The target is a bacterial protein of the ribonuclease HI family, whose members typically cut the RNA strand of RNA–DNA hybrids. The site is a largely polar surface made of helices, loops and a few strand residues.

Target sequence: MSKTPKILIYTDGGSRGNPGPAACAAVVQSADDNQTLIEEGKFLGRATNNVAEYEGVLLGMDLARRLGVRQIEIRSDSELLVRQLMGQYRVKNPGLKPLYDRVREGLGDFDAVEVCHVRREQNVEADRLVNETLDAQRKGGSAPPSGRRTPDSGRGGPFRLK

The starting design is a 78-residue helical minibinder: QTEEEFEREDLIKQLQDVVEALTELAEIKFDEEDFEALESLGQGYVDRMRARFPDDPEVRRLIRRFEAIARRLRALLQ

In silico complex, binder last:
Amino acid sequence: MSKTPKILIYTDGGSRGNPGPAACAAVVQSADDNQTLIEEGKFLGRATNNVAEYEGVLLGMDLARRLGVRQIEIRSDSELLVRQLMGQYRVKNPGLKPLYDRVREGLGDFDAVEVCHVRREQNVEADRLVNETLDAQRKGGSAPPSGRRTPDSGRGGPFRLK
Amino acid sequence: QTEEEFEREDLIKQLQDVVEALTELAEIKFDEEDFEALESLGQGYVDRMRARFPDDPEVRRLIRRFEAIARRLRALLQ
Repeated sequence: MSKTPKILIYTDGGSRGNPGPAACAAVVQSADDNQTLIEEGKFLGRATNNVAEYEGVLLGMDLARRLGVRQIEIRSDSELLVRQLMGQYRVKNPGLKPLYDRVREGLGDFDAVEVCHVRREQNVEADRLVNETLDAQRKGGSAPPSGRRTPDSGRGGPFRLK
Repeated sequence: QTEEEFEREDLIKQLQDVVEALTELAEIKFDEEDFEALESLGQGYVDRMRARFPDDPEVRRLIRRFEAIARRLRALLQ
């Protein structure tokens, strides 16, 4: 019954101002039932949109490694990024090239990798997490939610008590 | 959000990413192949945005930014 599990990694990144305050996010789901297994947002300081998008891919790959999964599909709403990773466009920007190289090198950690462009409406969970991460930094500088964390009271989004 | 609103936001994002890449290309040594590949991708988004959202002020502003950076890079290649 044990199949080699496959996960879907929805990645996103963005900045407010370009460059400006930036964050990335990854939402990892089981390919079998689309259940979210882990998700994380990460504040990046100041960055461009394209840098933030690449950081989202790196974050997603780190989450996949934590889960021990060897079959992944990376989903991004940046067509430029997807085409760059597929070798269709050269990456010469010195701010992006190191991130591109880290993604390319890290793909070797997995037995099977797909990279797919998805539309923004197919990436809304990752986008929400980016915005929540940025909002938390503007209001109080709290670390964004990672999985099911209890955020600081009075800063960031609403917190839940059981 | 409607499907039309999602399409608009998607096209804006795609062209913004291209404009960013072209802007950064201006800061380094690049060749005609680098420029033409990005320009072609961006022009595809421009054509779709003009067909779908011709009167949208944000779309118009972004198209003007793309065309301005493209002209600048072409001049640098001469």

On the target, the site includes an acidic cluster (Asp12, Glu53, Asp77), a polar patch (Asn18, Thr48, Asn49, Asn50), the stretches Ser78–Leu80 and Tyr89–Pro94, and the region around Arg120. The binder meets it with its first two helices and the loop between them. All structures and binding effects here are computed, not measured. Each trial makes replacements in the working design, the best binder so far, and is compared with it.

Trial 1 makes Gln14→Asn and Glu24→Val in the first helix. Gln14 hydrogen-bonds to the backbone of target Asp77 and Glu79, and Glu24 rests against target Asn93. The variant is predicted to bind more strongly than the starting design and becomes the working design. Both new residues keep the old contacts, while binder Glu9 gains a salt bridge and Asp10 a backbone hydrogen bond with target Arg120. Some packing is lost elsewhere. The shorter amide at 14 may let the helix settle differently, but this trial does not separate the replacements.

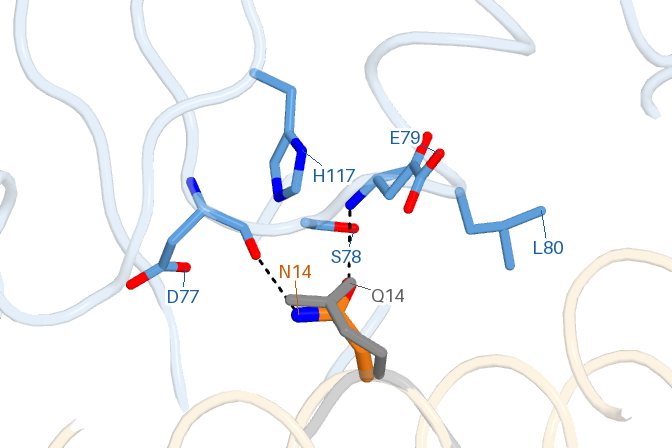
Gln14→Asn beside target Asp77, Ser78 and Glu79, with the old side chain gray, the new one orange and target residues blue. In every panel, a dashed line is a polar contact in that particular model; only those that persist from model to model count as bonds in the text.

Trial 2 tests Asp10→Gln and Ala21→Leu. Asp10 lies against target Arg120 and bonds to its backbone, while Ala21 only grazes target Asn50 and Leu80. Here the prediction is much weaker binding. Gln10 adds a bond to the target's Asp77 backbone and Leu21 reaches target Leu80 and Asn93, but binder Asn14 loses both its backbone partners. The larger side chains may displace the helix.

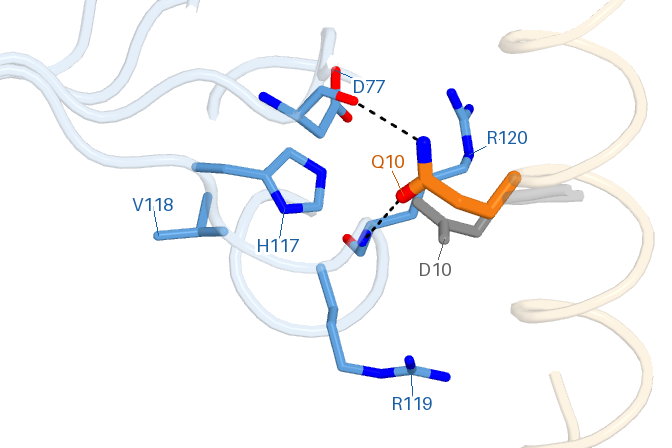
Asp10→Gln near target Asp77, Arg119 and Arg120.

Trial 3 pairs Glu9→Leu with Ala37→Leu. Glu9 forms a salt bridge with target Arg120, and Ala37, in the second helix, touches target Tyr89. The model estimates that the pair diminishes binding. Both leucines pack against the same partners, and binder Glu33 gains a salt bridge to target Arg90. The lost charge pair with Arg120 is a plausible cost, though Leu37 may contribute.

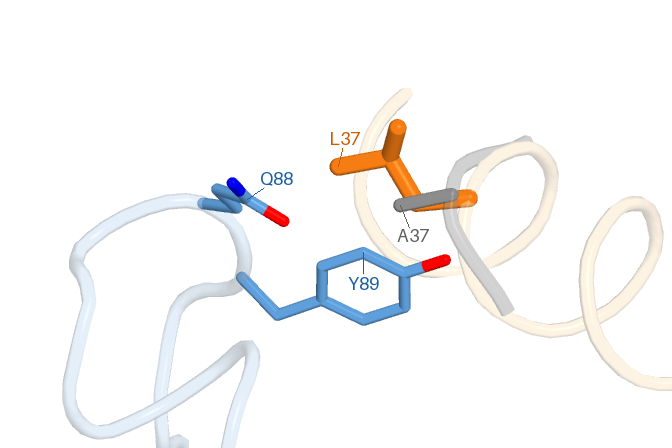
Ala37→Leu beside target Gln88 and Tyr89.

Trial 4 introduces Glu20→Lys and Tyr45→His. Glu20 hydrogen-bonds to target Asn18, Thr48 and Asn50, including the Asn50 backbone, and Tyr45 bonds to target Glu79. Relative to the working design, the pair is predicted to strongly disfavor complex formation. No reliable bound arrangement emerges. Lysine cannot accept hydrogen bonds as a carboxylate does, which probably matters in this patch, and the shorter histidine may not reach Glu79.

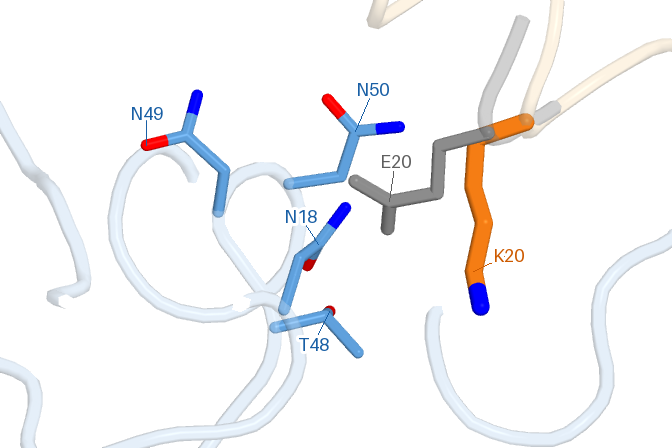
Glu20→Lys at target Asn18, Thr48, Asn49 and Asn50.

Trial 5 makes Glu20→Leu and Leu41→Met. Glu20 holds the polar patch, while Leu41 nestles against target Glu79, Leu80 and Tyr89. This variant is expected to bind far less strongly than the working design. Met41 keeps those neighbors and adds target Arg83, but Leu20 merely touches target Asn50. Binder Asp17 also loses hold of Asn50, and Glu9 loses its salt bridge. Removing the hydrogen bonds at 20 is the likeliest cause.

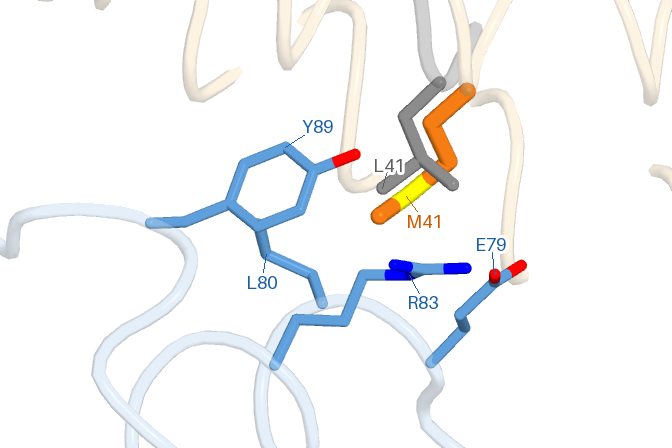
Leu41→Met among target Glu79, Leu80, Arg83 and Tyr89.

Trial 6 combines Lys13→Met and Leu38→Phe. Lys13 forms salt bridges with target Asp12, Glu53 and Asp77, and Leu38 just brushes target Leu80. Computed binding comes out much worse. Phe38 packs against target Leu80 and Tyr89, while Met13 retains only contact with target Asp77. Methionine has roughly lysine's reach without its charge, so the acidic cluster is probably left uncompensated.

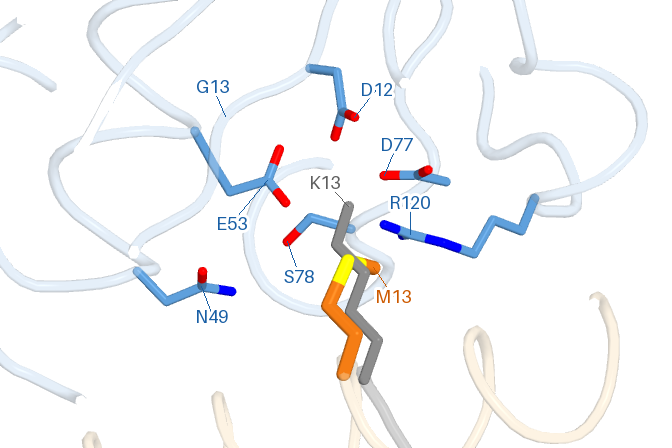
Lys13→Met facing target Asp12, Glu53 and Asp77.

Trial 7 tests Leu38→Tyr and Leu41→Trp. Leu38 is barely in reach of target Leu80, and Leu41 sits on target Glu79, Leu80 and Tyr89. The model estimates a large drop in binding. Tyr38 gains packing and hydrogen bonds to target Gln84 and the Arg90 backbone, and Trp41 extends to target Arg83. Yet binder Asp10, Asn14 and Asp17 each lose a hydrogen bond. The bulky rings on the second helix may lever the first out of position.

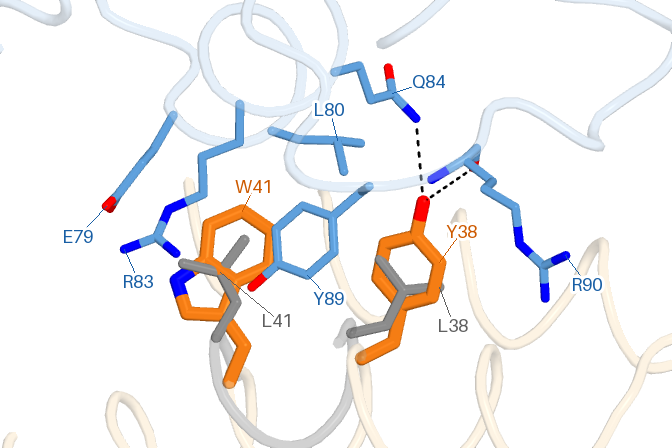
Leu38→Tyr and Leu41→Trp near target Leu80, Arg83, Gln84 and Tyr89.

Trial 8 introduces Phe6→Lys and Asp34→Trp. Phe6 lies on target Arg120, Glu121 and Val124, and Asp34 forms salt bridges with target Arg90 and Lys92. In the prediction, complex formation is far less favorable than for the working design. The binder finds no dependable placement. Either a positive charge beside Arg120 or a large ring in place of the bridging acid could be responsible.

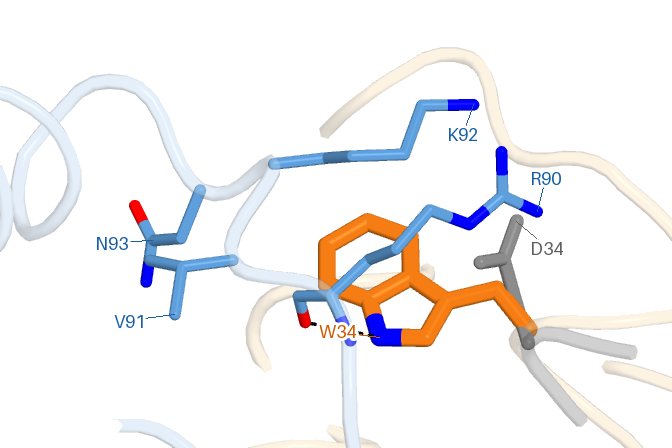
Asp34→Trp beside target Arg90 and Lys92.

Trial 9 makes Gln16→Gly and Asp17→Asn. Gln16 has no lasting target contact. Asp17 hydrogen-bonds to target Ser78 and, through its own backbone, to target Asn50, and lies close to target Glu53. The variant is predicted to bind more strongly and becomes the working design. Asn17 keeps both bonds without placing a negative charge beside Glu53. Relief of that repulsion is the likely explanation, although Gly16 is not tested separately.

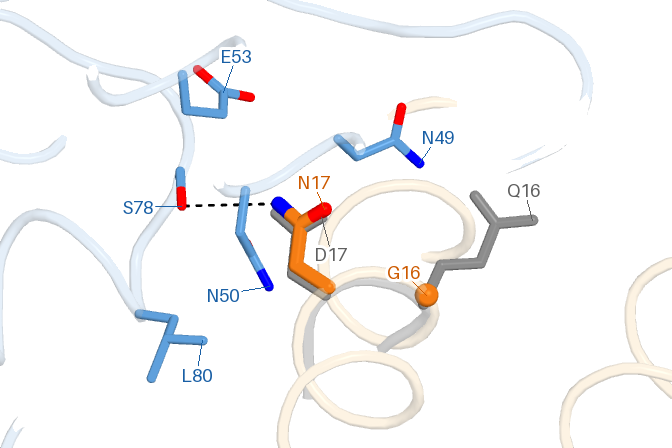
Gln16→Gly and Asp17→Asn near target Asn50, Glu53 and Ser78.

Trial 10 pairs Phe6→Tyr with Leu73→Ala. Phe6 now rests on target Glu121 and Val124, while Leu73, in the third helix, makes no steady contact with the target. Predicted binding is about the same, so neither replacement is kept. Tyr6 covers the same residues and Ala73 stays off the interface. The ring seems to supply the contact, with the hydroxyl adding little.

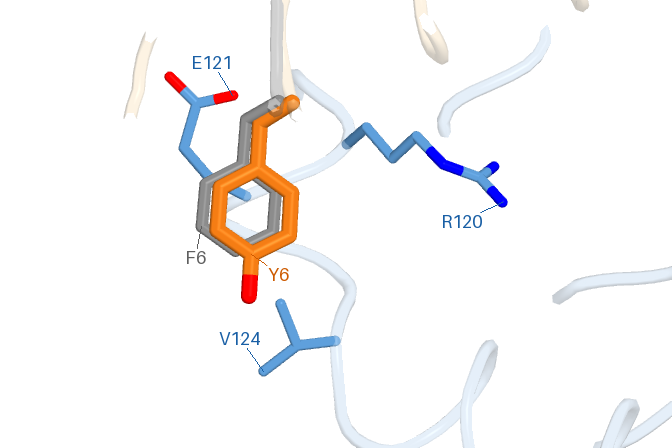
Phe6→Tyr against target Arg120, Glu121 and Val124.

Trial 11 combines Phe6→Tyr, again at target Glu121 and Val124, with Ala37→Asn, where the alanine touches target Tyr89. The model estimates no appreciable change in binding. Tyr6 packs as before, and Asn37 stays on Tyr89 and adds a hydrogen bond through its own backbone. That bond may merely replace one to water.

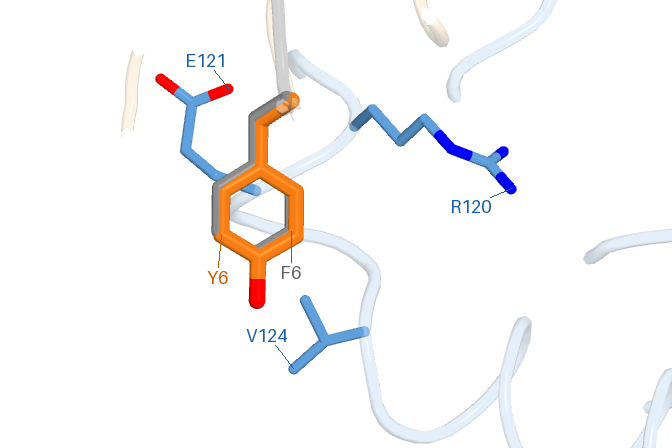
Phe6→Tyr with target Arg120, Glu121 and Val124.

Trial 12 tests Phe6→Tyr with Ile28→Val. Phe6 covers target Glu121 and Val124, and Ile28, in the binder's loop, contacts target Lys92 and Pro94. Relative to the working design, modelled complex formation seems unaffected. Tyr6 keeps its partners, Val28 retains only Pro94, and binder Leu25 takes up contact with Lys92, perhaps compensating.

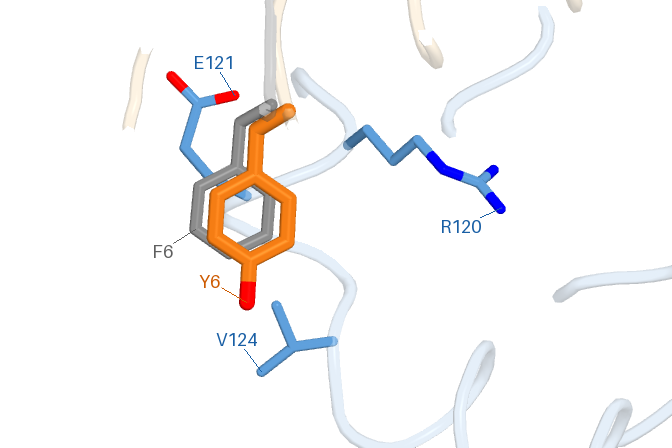
Phe6→Tyr near target Arg120, Glu121 and Val124.

Trial 13 joins Phe6→Tyr to Arg61→Ala. Phe6 has the same target neighbors, and Arg61, in the third helix, has no persistent ones. The variant is expected to bind about as strongly as the working design. Tyr6 again matches phenylalanine's contacts and Ala61 makes none, suggesting that position 61 matters little to the interface.

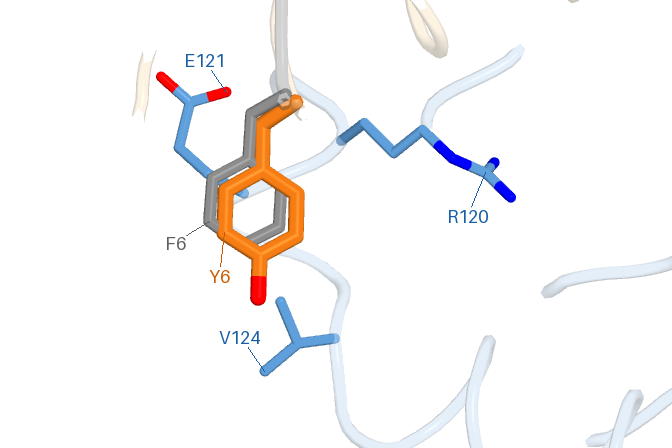
Phe6→Tyr alongside target Arg120, Glu121 and Val124.

Trial 14 makes Asn14→Tyr and Glu20→Arg. Asn14 bonds to the backbone of target Asp77 and Glu79, and Glu20 to the polar patch, now including the target's Asn49 backbone. The forecast is much poorer binding. No convincing complex is obtained. Arginine donates hydrogen bonds where glutamate accepts them, and tyrosine may be too large to sit so near the target's backbone.

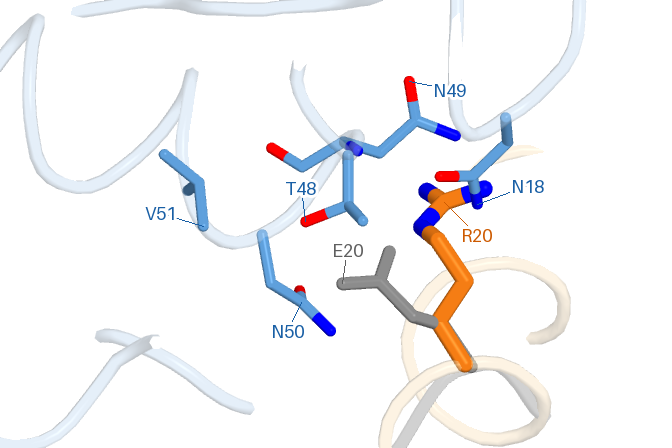
Glu20→Arg near target Asn18, Thr48, Asn49 and Asn50, with the variant laid onto the earlier design's pose.

Trial 15 introduces Asp10→Lys and Glu20→Tyr. Asp10 contacts target Arg120, and Glu20 occupies the polar patch. The model estimates that binding falls sharply. The bound position is too uncertain to read contacts from. Lys10 would bring a like charge to Arg120, and a tyrosine hydroxyl is probably a poor substitute for a carboxylate shared among several donors.

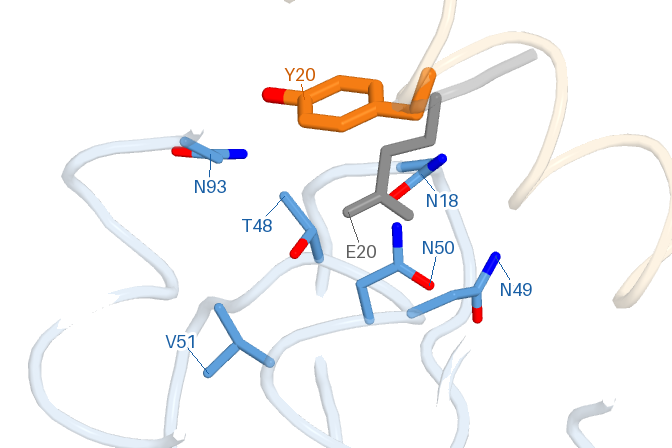
Glu20→Tyr near target Asn18, Thr48, Asn49 and Asn50.

Trial 16 pairs Glu33→Asp with Leu41→Gln. Glu33 skims target Arg90, and Leu41 packs against target Glu79, Leu80 and Tyr89. Relative to the working design, the pair is predicted to disfavor complex formation. Asp33 remains peripheral. Gln41 hydrogen-bonds to Tyr89 and touches target Arg83, but leaves Glu79 and Leu80. Losing leucine's fit against this partly nonpolar spot probably outweighs the new bond.

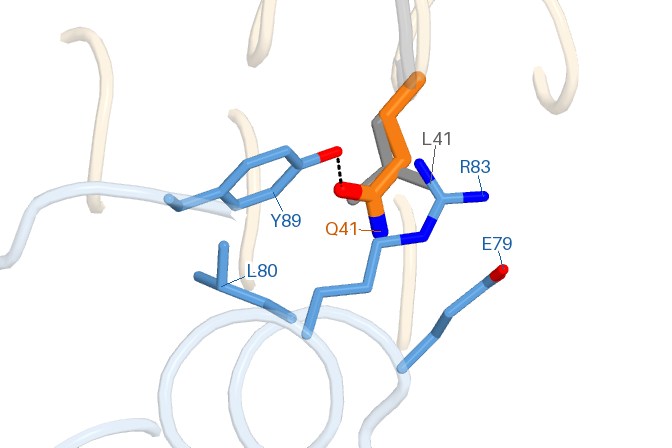
Leu41→Gln among target Glu79, Leu80, Arg83 and Tyr89.

Trial 17 tests Val24→Glu, restoring the starting residue, with Ile28→Val. Val24 touches target Asn93, and Ile28 target Lys92 and Pro94. Predicted binding is about as strong as the working design's, which stays in place. Glu24 adds a hydrogen bond to Asn93, and Val28 again keeps only Pro94. Since Val28 also appears neutral in trial 12, position 24 seems tolerant, pointing to Asn14 as the likelier source of the gain in trial 1.

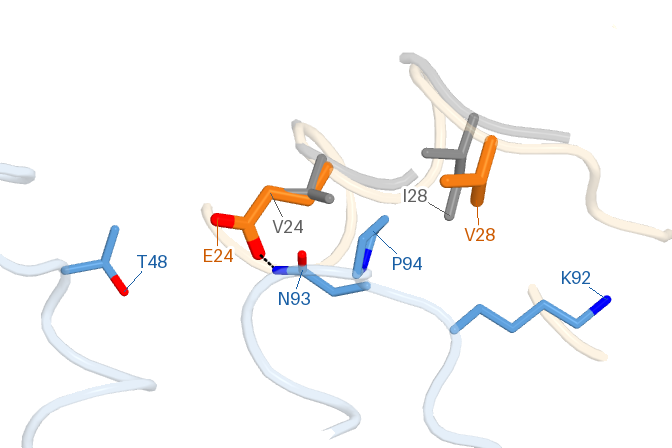
Val24→Glu and Ile28→Val near target Lys92, Asn93 and Pro94.

The best design overall is that of trial 9, carrying Gln14→Asn, Gln16→Gly, Asp17→Asn and Glu24→Val. It is predicted to bind far better than the starting design, with a confidently modelled interface.

Final sequence: QTEEEFEREDLIKNLGNVVEALTVLAEIKFDEEDFEALESLGQGYVDRMRARFPDDPEVRRLIRRFEAIARRLRALLQ

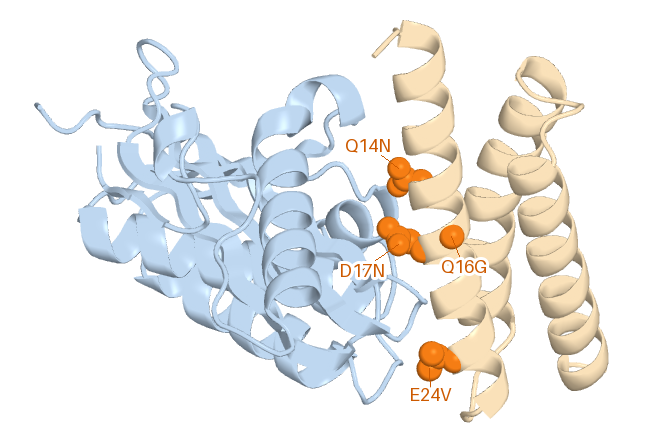
The whole final complex, with the target pale blue, the binder pale orange and side chains that differ from the start as orange spheres.

Because replacements come in pairs, preferences at single positions remain inferences. The predictions favor a first helix that matches the target's polar groups closely: binder Lys13 in the acidic cluster, a compact amide at 14 against the target's Asp77 and Glu79 backbone, and neutral Asn17 beside target Glu53. They favor glutamate at 20 for the polar patch, as every variant replacing it fares far worse. Around these, they favor acids at binder positions 9 and 10 for target Arg120, an acid at 34 for target Arg90 and Lys92, phenylalanine or tyrosine at 6, and leucine at 41 against target Leu80 and Tyr89. Binder positions 24, 28, 61 and 73 tolerate the alternatives tried, and 37 accepts asparagine. The predictions argue against an acid beside target Glu53, removing or reversing paired charges, and added bulk at binder positions 21, 38 and 41, where new contacts can come at the expense of the first helix's hydrogen bonds.